# Reading a nanobody interface through its mutants

The target is a bacterial dinitrogenase iron-molybdenum cofactor biosynthesis domain-containing protein.

Target sequence: MRPRVFVENAAPVPIIDEYDFRNVQIGTIDNIFTDDPDDRTYALWFSLDRRSSIILQKESIRRRGQTLQLIIGGQLVGYHVIQEAITNGVIPFVLANNLPEENAMILYQELSKSILHLQAELKDQKG

Starting nanobody, numbered sequentially rather than by an antibody scheme: QVQLVESGGGLVQPGGSLRLSCAASGFTLSKHDMGWFRQDPGKEREFVAALMRLGDSTAYADSVKGRFTISRDNAKNTLYLQMNNPKPEDTAVYYCARGVAGFRDGIPYTASYWGQGTQVTVSS

Structure prediction before any mutation:
């Protein structure tokens, strides 16, 4: 998988490409459309390398109120509305289409493998 | 109403043991990412342990790894922290937490909800 981050309604150029990611984690979040605290939805947290974290911090200050889109294979996979500057090099994406837990877990596992492979590919090009 | 109530704190001698409990109500504990944090006066809350629903099941701060164990009892809807071989530096208010998220690679864990806390004091 080749995860890429775009700004919604902006130029069709990613601000973060698939080589900028260091890690991914999955977690649960509250479903804002119900009062049932046990009705969970899913998110992915991505950590970035140092250079990309600095670039994202500058972009997130300038683009407050805009939406970041996680795109994989031309498909919207998740989104993040920028409410505050992103200063810790971590982007959370709420998974699109209320993706069920089983599918979210498969996506997380495949992304984790892909990030490891892409980082290894990057080191080989440098070496 | 969602509630987290910690108990089991108190005075413990170095090398002893103590078990903290967190009774959860208003939600099913096993469906959430749960954890323990602690705080000294005048310092920021620090991550102690997490019990995650997905991904890696447990995580511990390096300072407590091998000494503390996080667990749960689903029938009692209760989260536990077993504190073995406590040290004076473990003295803190301990908080049960819900909505825990973070990375093991040095990015601090966060949480969305905390209880009121329980004081643990390890005698010097």
């Amino acid at each position: 998988m080749r995860p890429r981050v775009f700004v919604e309604n902006a130029a069709p150029v990613p601000i973060i490409d698939e080589y900028d990611f260091r890690n991914v984690q999955i977690g649960t979040i509250d479903n804002i459309f119900t009062d049932d605290p046990d009705d969970r939805t899913y998110a992915l947290w991505f950590s970035l390398d140092r250079r990309s974290s600095i670039i994202l911090q500058k972009e997130s200050i300038r683009r407050r109120g805009q939406t970041l889109q996680l795109i994989i294979g031309g498909q919207l996979v998740g989104y993040h509305v920028i409410q505050e500057a992103i200063t810790n090099g971590v982007i959370p994406f709420v998974l699109a289409n209320n993706l069920p837990e089983e599918n979210a877990m498969i996506l997380y596992q495949e992304l984790s493998k892909s990030i490891l492979h892409l980082q290894a590919e990057l080191k080989d090009q440098k070496g | 109403q969602v509630q987290l109530v910690e108990s089991g704190g108190g005075l413990v001698q170095p090398g002893g043991s103590l078990r903290l409990s967190c009774a959860a109500s208003g939600f099913t504990l096993s469906k959430h990412d749960m954890g323990w944090f602690r705080q000294d006066p005048g310092k920021e809350r620090e991550f102690v342990a997490a019990l995650m629903r997905l991904g890696d099941s447990t995580a511990y701060a390096d300072s407590v790894k091998g000494r503390f164990t996080i667990s749960r009892d689903n029938a009692k809807n209760t989260l536990y922290l077993q504190m073995n071989n406590p040290k004076p530096e473990d003295t803190a208010v301990y908080y049960c937490a819900r909505g825990v998220a973070g990375f093991r690679d040095g990015i601090p864990y966060t949480a969305s909800y905390w209880g009121q806390g329980t004081q643990v004091t390890v005698s010097s």

Every structure and every effect on binding described here is a computational prediction, and none has been measured.

## 1. D33N

In CDR1 of the binder, D33 hydrogen bonds to both the backbone and the side chain of target T28, a strand residue. Replacing it with asparagine is predicted to be strongly deleterious, and the starting design remains the reference.

The mutant cannot be placed reliably on the target. Asparagine is nearly the same size as aspartate, but it is uncharged and swaps an accepting oxygen for a donating NH2 group. The site probably depends on the carboxylate itself.

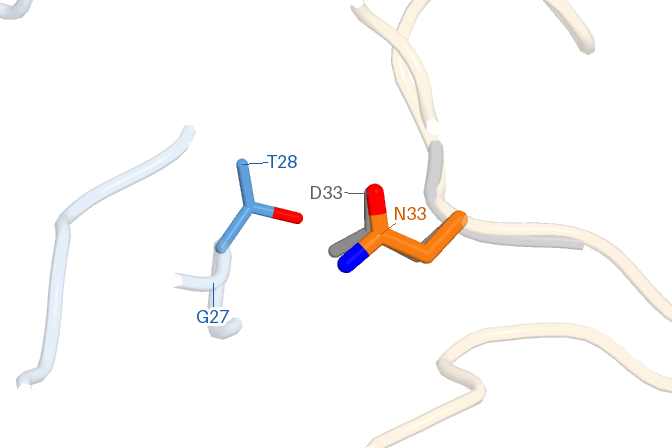
D33N laid onto the reference pose near target G27 and T28, with the old side chain in gray, the new one in orange and target residues in blue. Throughout, dashed lines are the polar contacts of just the one model drawn; the discussion ignores those that don't recur across predictions.

## 2. K31W

Binder K31, also in CDR1, lies against D38 in a target loop. The tryptophan mutant scores far below the reference.

No dependable binding geometry emerges. A flexible, positively charged lysine is a natural neighbor for aspartate, whereas a rigid indole may be too bulky here and offers no complementary charge.

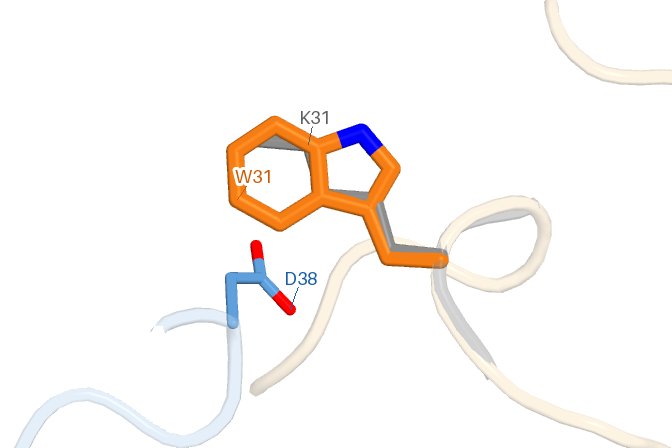
K31W overlaid on the reference pose beside target D38.

## 3. I107V

I107 in the binder's CDR3 makes a hydrophobic contact with target V90. Shortening it to valine is predicted to be neutral, and the reference keeps isoleucine.

Valine still reaches V90. Both side chains are branched and nonpolar, so the extra carbon of isoleucine appears to contribute little.

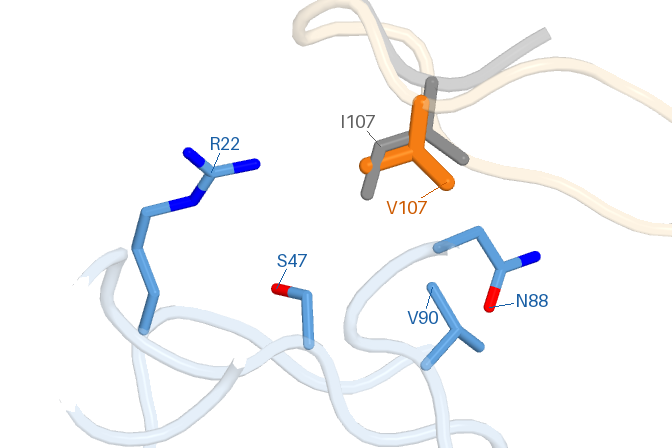
I107V with target R22, S47, N88 and V90.

## 4. D105Y

Binder D105, in CDR3, only grazes target N23 and S47. With tyrosine in its place, the design ranks far lower.

The prediction no longer settles on a convincing complex. Light contact evidently does not make a position free to change. The ring may crowd the target's strands, or the loop may need a small acidic residue near target R22.

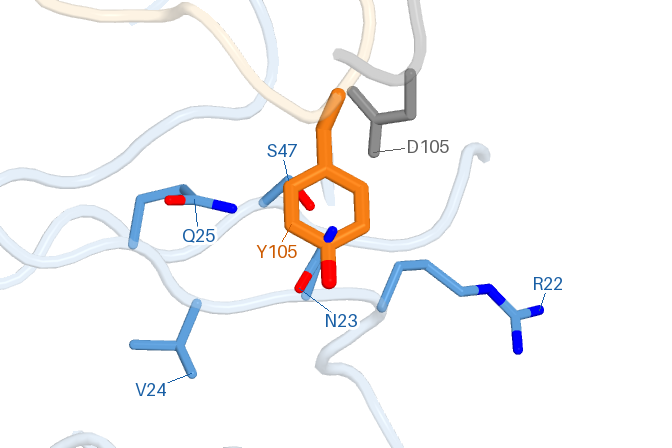
D105Y superimposed on the reference pose near target R22, N23, V24, Q25 and S47.

## 5. F103N

F103 in the binder's CDR3 spreads across target N23, V24, Q25, W45, F46, S47 and V90. The mutation to asparagine is predicted to be deleterious.

N103 hydrogen bonds to target N23 and stays against Q25, while binder I107 picks up a contact with W45. The rest of the ring's footprint is lost. A new hydrogen bond apparently cannot repay the loss of broad aromatic packing, since a polar group must give up water to form it.

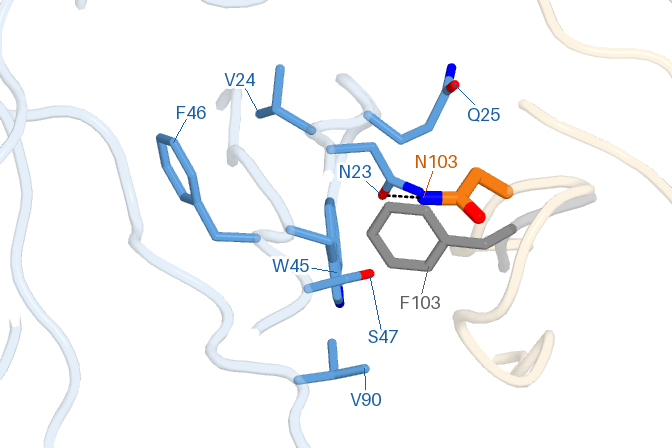
F103N among target N23, V24, Q25, W45, F46, S47 and V90.

## 6. F27G

Near the start of CDR1, binder F27 rests against target P37. The glycine mutant scores below the reference.

G27 merely brushes P37 and D38, and the nanobody shifts on the target. Binder K31 gains a backbone hydrogen bond to target R40, and binder H32 presses against D38. However, binder R53 comes close to the similarly charged R40, and F103 loses touch with target N23, V24 and F46. The ring at position 27 may therefore help set the orientation of the whole binder as well as covering the proline.

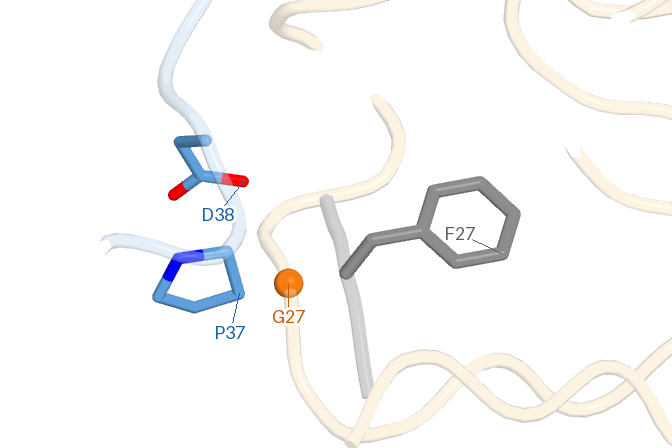
F27G beside target P37 and D38.

## 7. L54R

L54 in the binder's CDR2 sits among target I26 and Y42, on the strands, and E101 and M105, on a helix. Arginine here is predicted to be severely damaging.

The mutant has no trustworthy docked arrangement. Although target E101 could in principle pair with arginine, the surroundings are largely hydrophobic. A long, charged side chain probably fits them much less well than compact leucine.

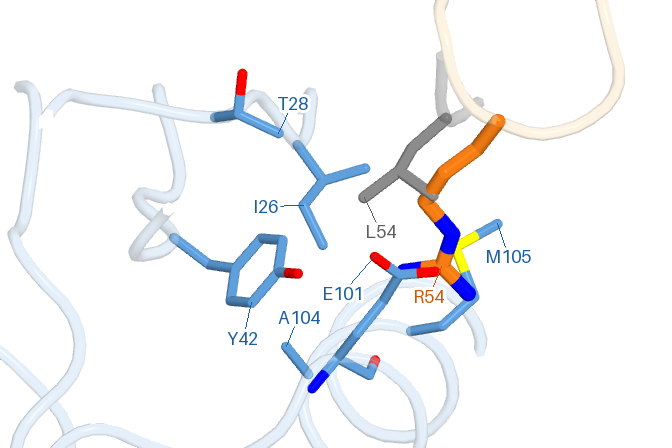
L54R laid onto the reference pose among target I26, T28, Y42, E101, A104 and M105.

## 8. G55F

The next CDR2 residue, binder G55, lightly contacts target I26, M105 and Y108. Introducing phenylalanine drops the design far below the reference.

Its position on the target becomes uncertain. Those hydrophobic neighbors might seem to invite a ring, but there may be no room for one. Glycine also permits backbone angles that other residues resist, which could matter in this loop.

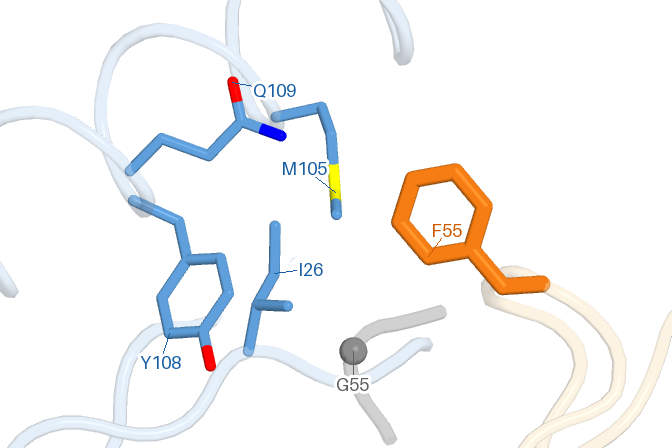
G55F overlaid on the reference pose near target I26, M105, Y108 and Q109.

## 9. L54F

This mutant puts phenylalanine in place of binder L54, the leucine nestled among target I26, Y42, E101 and M105. It ranks lower than the reference, though by less than the arginine mutant.

F54 touches the same target residues, and binder D105 gains a hydrogen bond to target N23, so the contacts alone do not explain the decline. Together, the mutations at position 54 suggest that hydrophobicity preserves the pose while leucine's branched shape fits better than a flat ring.

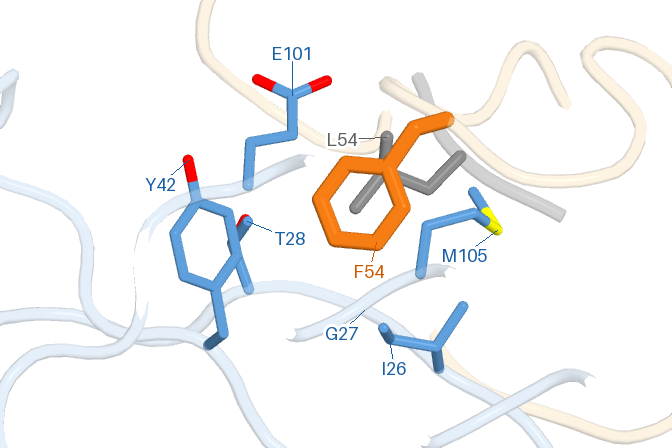
L54F with target I26, G27, T28, Y42, E101 and M105.

## 10. H32E

Binder H32, in CDR1, hydrogen bonds to target D38 and the backbone of P37, and leans against R40. Exchanging it for glutamate is predicted to be highly deleterious.

No well-defined complex results. Histidine can donate hydrogen bonds, which a charged glutamate side chain cannot. The mutation also brings negative charge toward target D38 and D30, likely outweighing any attraction to R40.

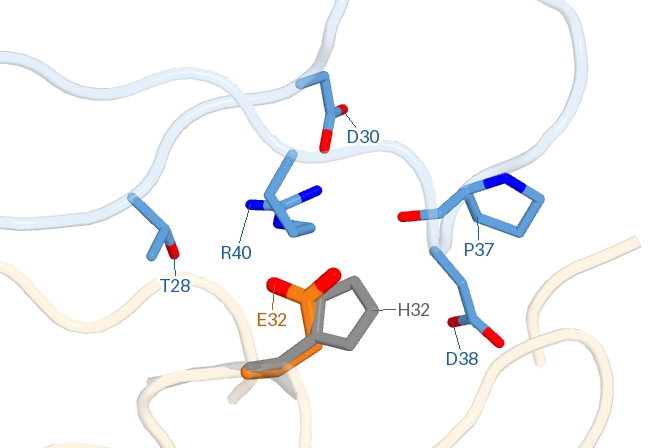
H32E superimposed on the reference pose near target T28, D30, P37, D38 and R40.

## 11. D33L

Here leucine replaces binder D33, the hydrogen-bonding partner of target T28. The mutant scores far below the reference.

As with asparagine, the binder finds no reliable placement. Leucine has a similar branched outline, but its side chain cannot hydrogen bond at all. With both a polar and a nonpolar substitute faring badly, size alone seems insufficient at this position.

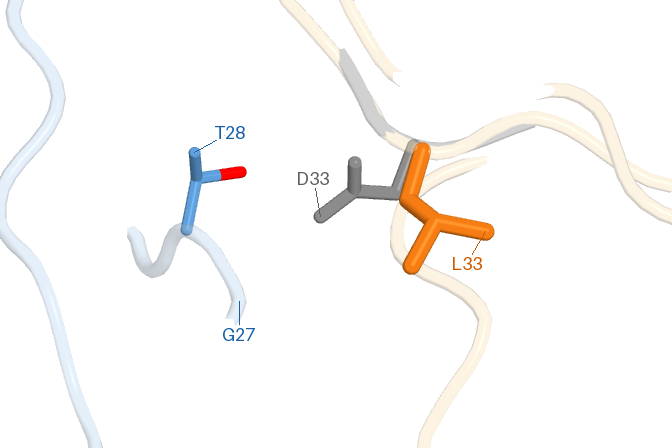
D33L laid onto the reference pose beside target G27 and T28.

## 12. T110E

Binder T110, late in CDR3, has no consistent contact with the target. Glutamate at this position is predicted to be beneficial, and the mutant becomes the new reference.

E110 makes only glancing contact with target W45. Elsewhere, binder R98 comes near the similarly charged target R40, and F103 gives up its contacts with target N23, V24 and F46. These changes do not explain the gain. The glutamate may alter how CDR3 sits or offset nearby positive charge, but both ideas are speculative.

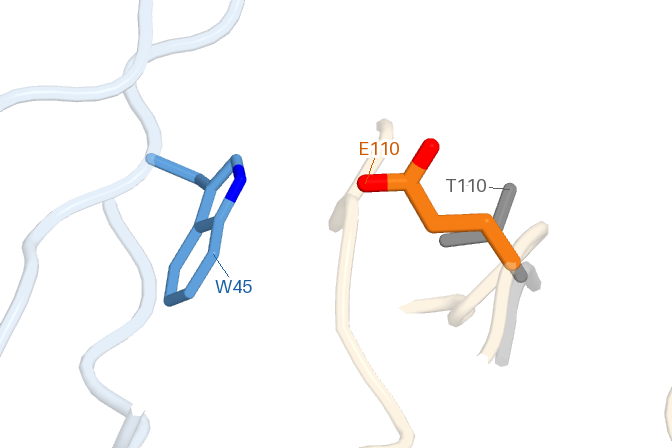
T110E next to target W45.

## 13. R53G

In CDR2, binder R53 forms a salt bridge with E101 on the target helix. Changing it to glycine, with T110E retained, ranks lower than the reference.

G53 has no lasting contact with the target. Losing the charge pair is the simplest explanation, although glycine may also loosen the loop that presents binder L54.

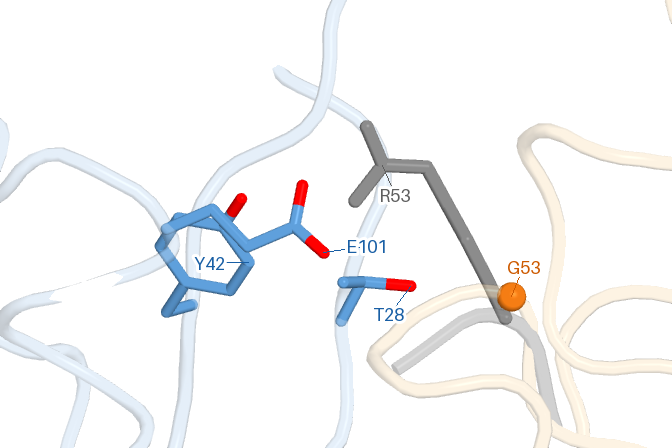
R53G near target T28, Y42 and E101.

## 14. D56G

Binder D56, also in CDR2, makes no persistent contact with the target. Its replacement by glycine is predicted to be advantageous, so the reference now carries both T110E and D56G.

G56 does not engage the target either, which leaves the gain without a direct structural explanation. Glycine might ease the turn following binder L54 and G55, or removing a negative charge might help against a target with many acidic residues.

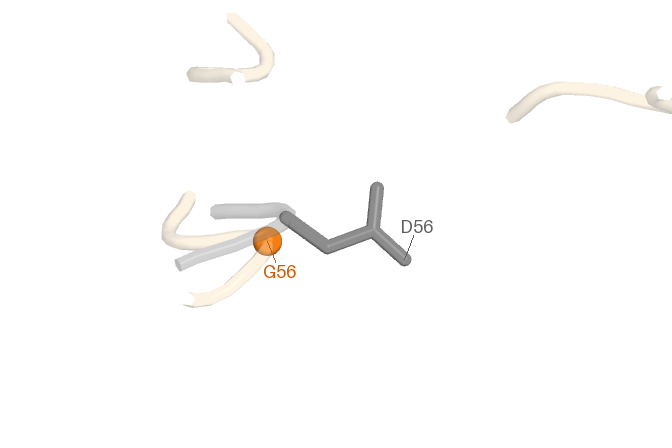
D56G, with no target residue close enough to be drawn.

## 15. D33N

The asparagine mutation at binder D33 is now made in the T110E and D56G background, where the aspartate still hydrogen bonds to the backbone and side chain of target T28. This mutant ranks far below the reference.

Again, no credible pose is found. The mutations gained elsewhere do not appear to reduce the dependence on this carboxylate.

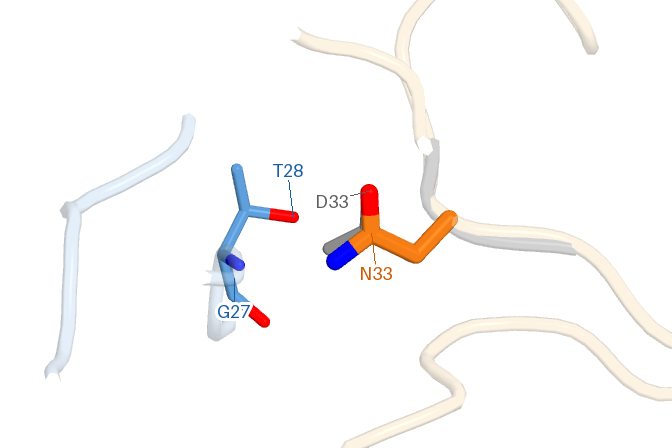
D33N overlaid on the updated reference pose beside target G27 and T28.

## 16. G102E

Binder G102 lies between A101 and F103 in CDR3 and just skims target W45. Glutamate here is predicted to be strongly damaging.

The mutant fails to dock in any well-supported way. Both neighboring binder residues lie against W45, so the backbone probably runs close to the target and leaves little space for a side chain. Burying a charge could add to the cost.

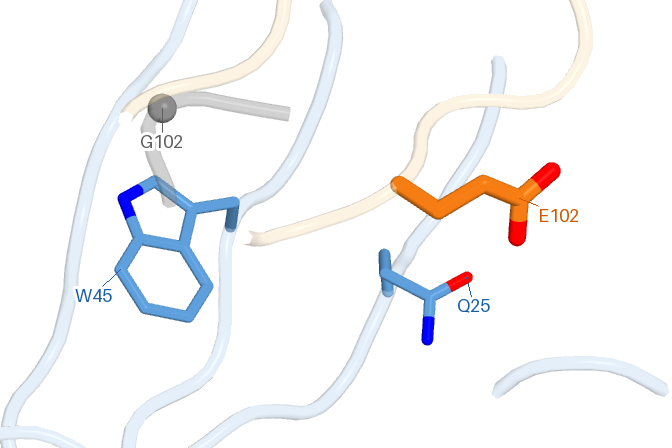
G102E superimposed on the reference pose near target Q25 and W45.

## 17. G102Y

Tyrosine now replaces binder G102, the glycine at the edge of target W45. The design scores far below the reference.

Its binding mode is also unresolved. An aromatic ring can stack on tryptophan, but only if it has room to get there. Since charged and aromatic substitutes both fare badly, glycine's small size or backbone freedom is the likely requirement.

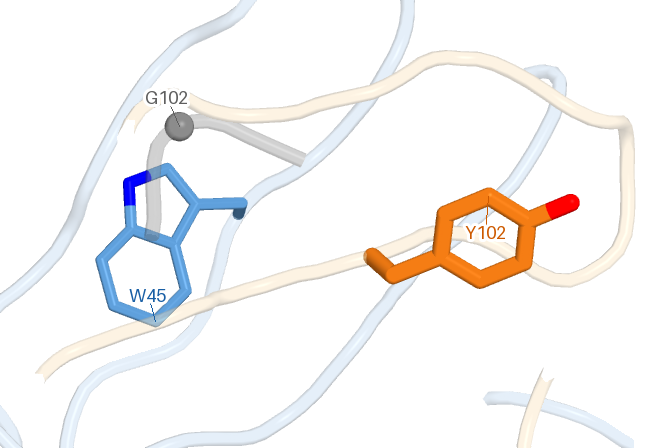
G102Y laid onto the reference pose beside target W45.

## The resulting design

The best design carries T110E and D56G. It ranks far above the starting nanobody, and its predicted interface is moderately confident.

Final sequence: QVQLVESGGGLVQPGGSLRLSCAASGFTLSKHDMGWFRQDPGKEREFVAALMRLGGSTAYADSVKGRFTISRDNAKNTLYLQMNNPKPEDTAVYYCARGVAGFRDGIPYEASYWGQGTQVTVSS

The starting CDR1 and CDR2 contacts persist, while CDR3 engages the target differently. Binder F103 now lies against target Q25 and W45, and binder R104 takes the place of I107 against target V90. Binder R98 forms a salt bridge with target D30, though it remains near R40. Binder D105 forms a salt bridge with target R22 and a backbone hydrogen bond to S47.

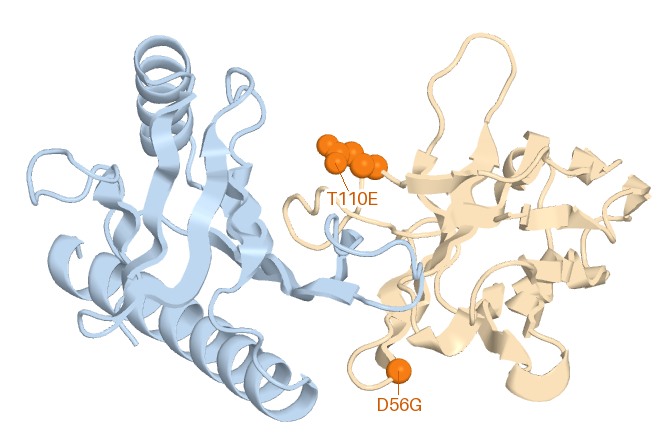
The whole final complex, with the target in pale blue, the binder in pale orange and the positions that differ from the start as orange spheres.

## What this target wants from a binder

In CDR1, the predictions favor precise polar chemistry: aspartate at binder position 33 for target T28, a hydrogen bond donor such as H32 for the P37 and D38 loop, and K31 beside D38. Binder T28 also hydrogen bonds to D38, though it is untested, and the ring of F27 covers P37.

In CDR2, they favor a positive charge at position 53 for target E101, and leucine at 54 for the patch around target I26, Y42 and M105. In CDR3, they favor an aromatic ring at 103 against target Q25 and W45, and aspartate at 105 near target R22, while isoleucine and valine serve equally at 107 in the starting design. Glycine at 56 and glutamate at 110 are both preferred, for reasons the contacts leave open.

The predictions argue against removing the carboxylate at binder position 33, putting an acid at 32, placing a charge or a ring at 54, or stripping away the side chains at 27, 53 and 103. They also disfavor bulky rings at 31 and 105 and large side chains in place of G55 and G102, even where the existing contact looks slight.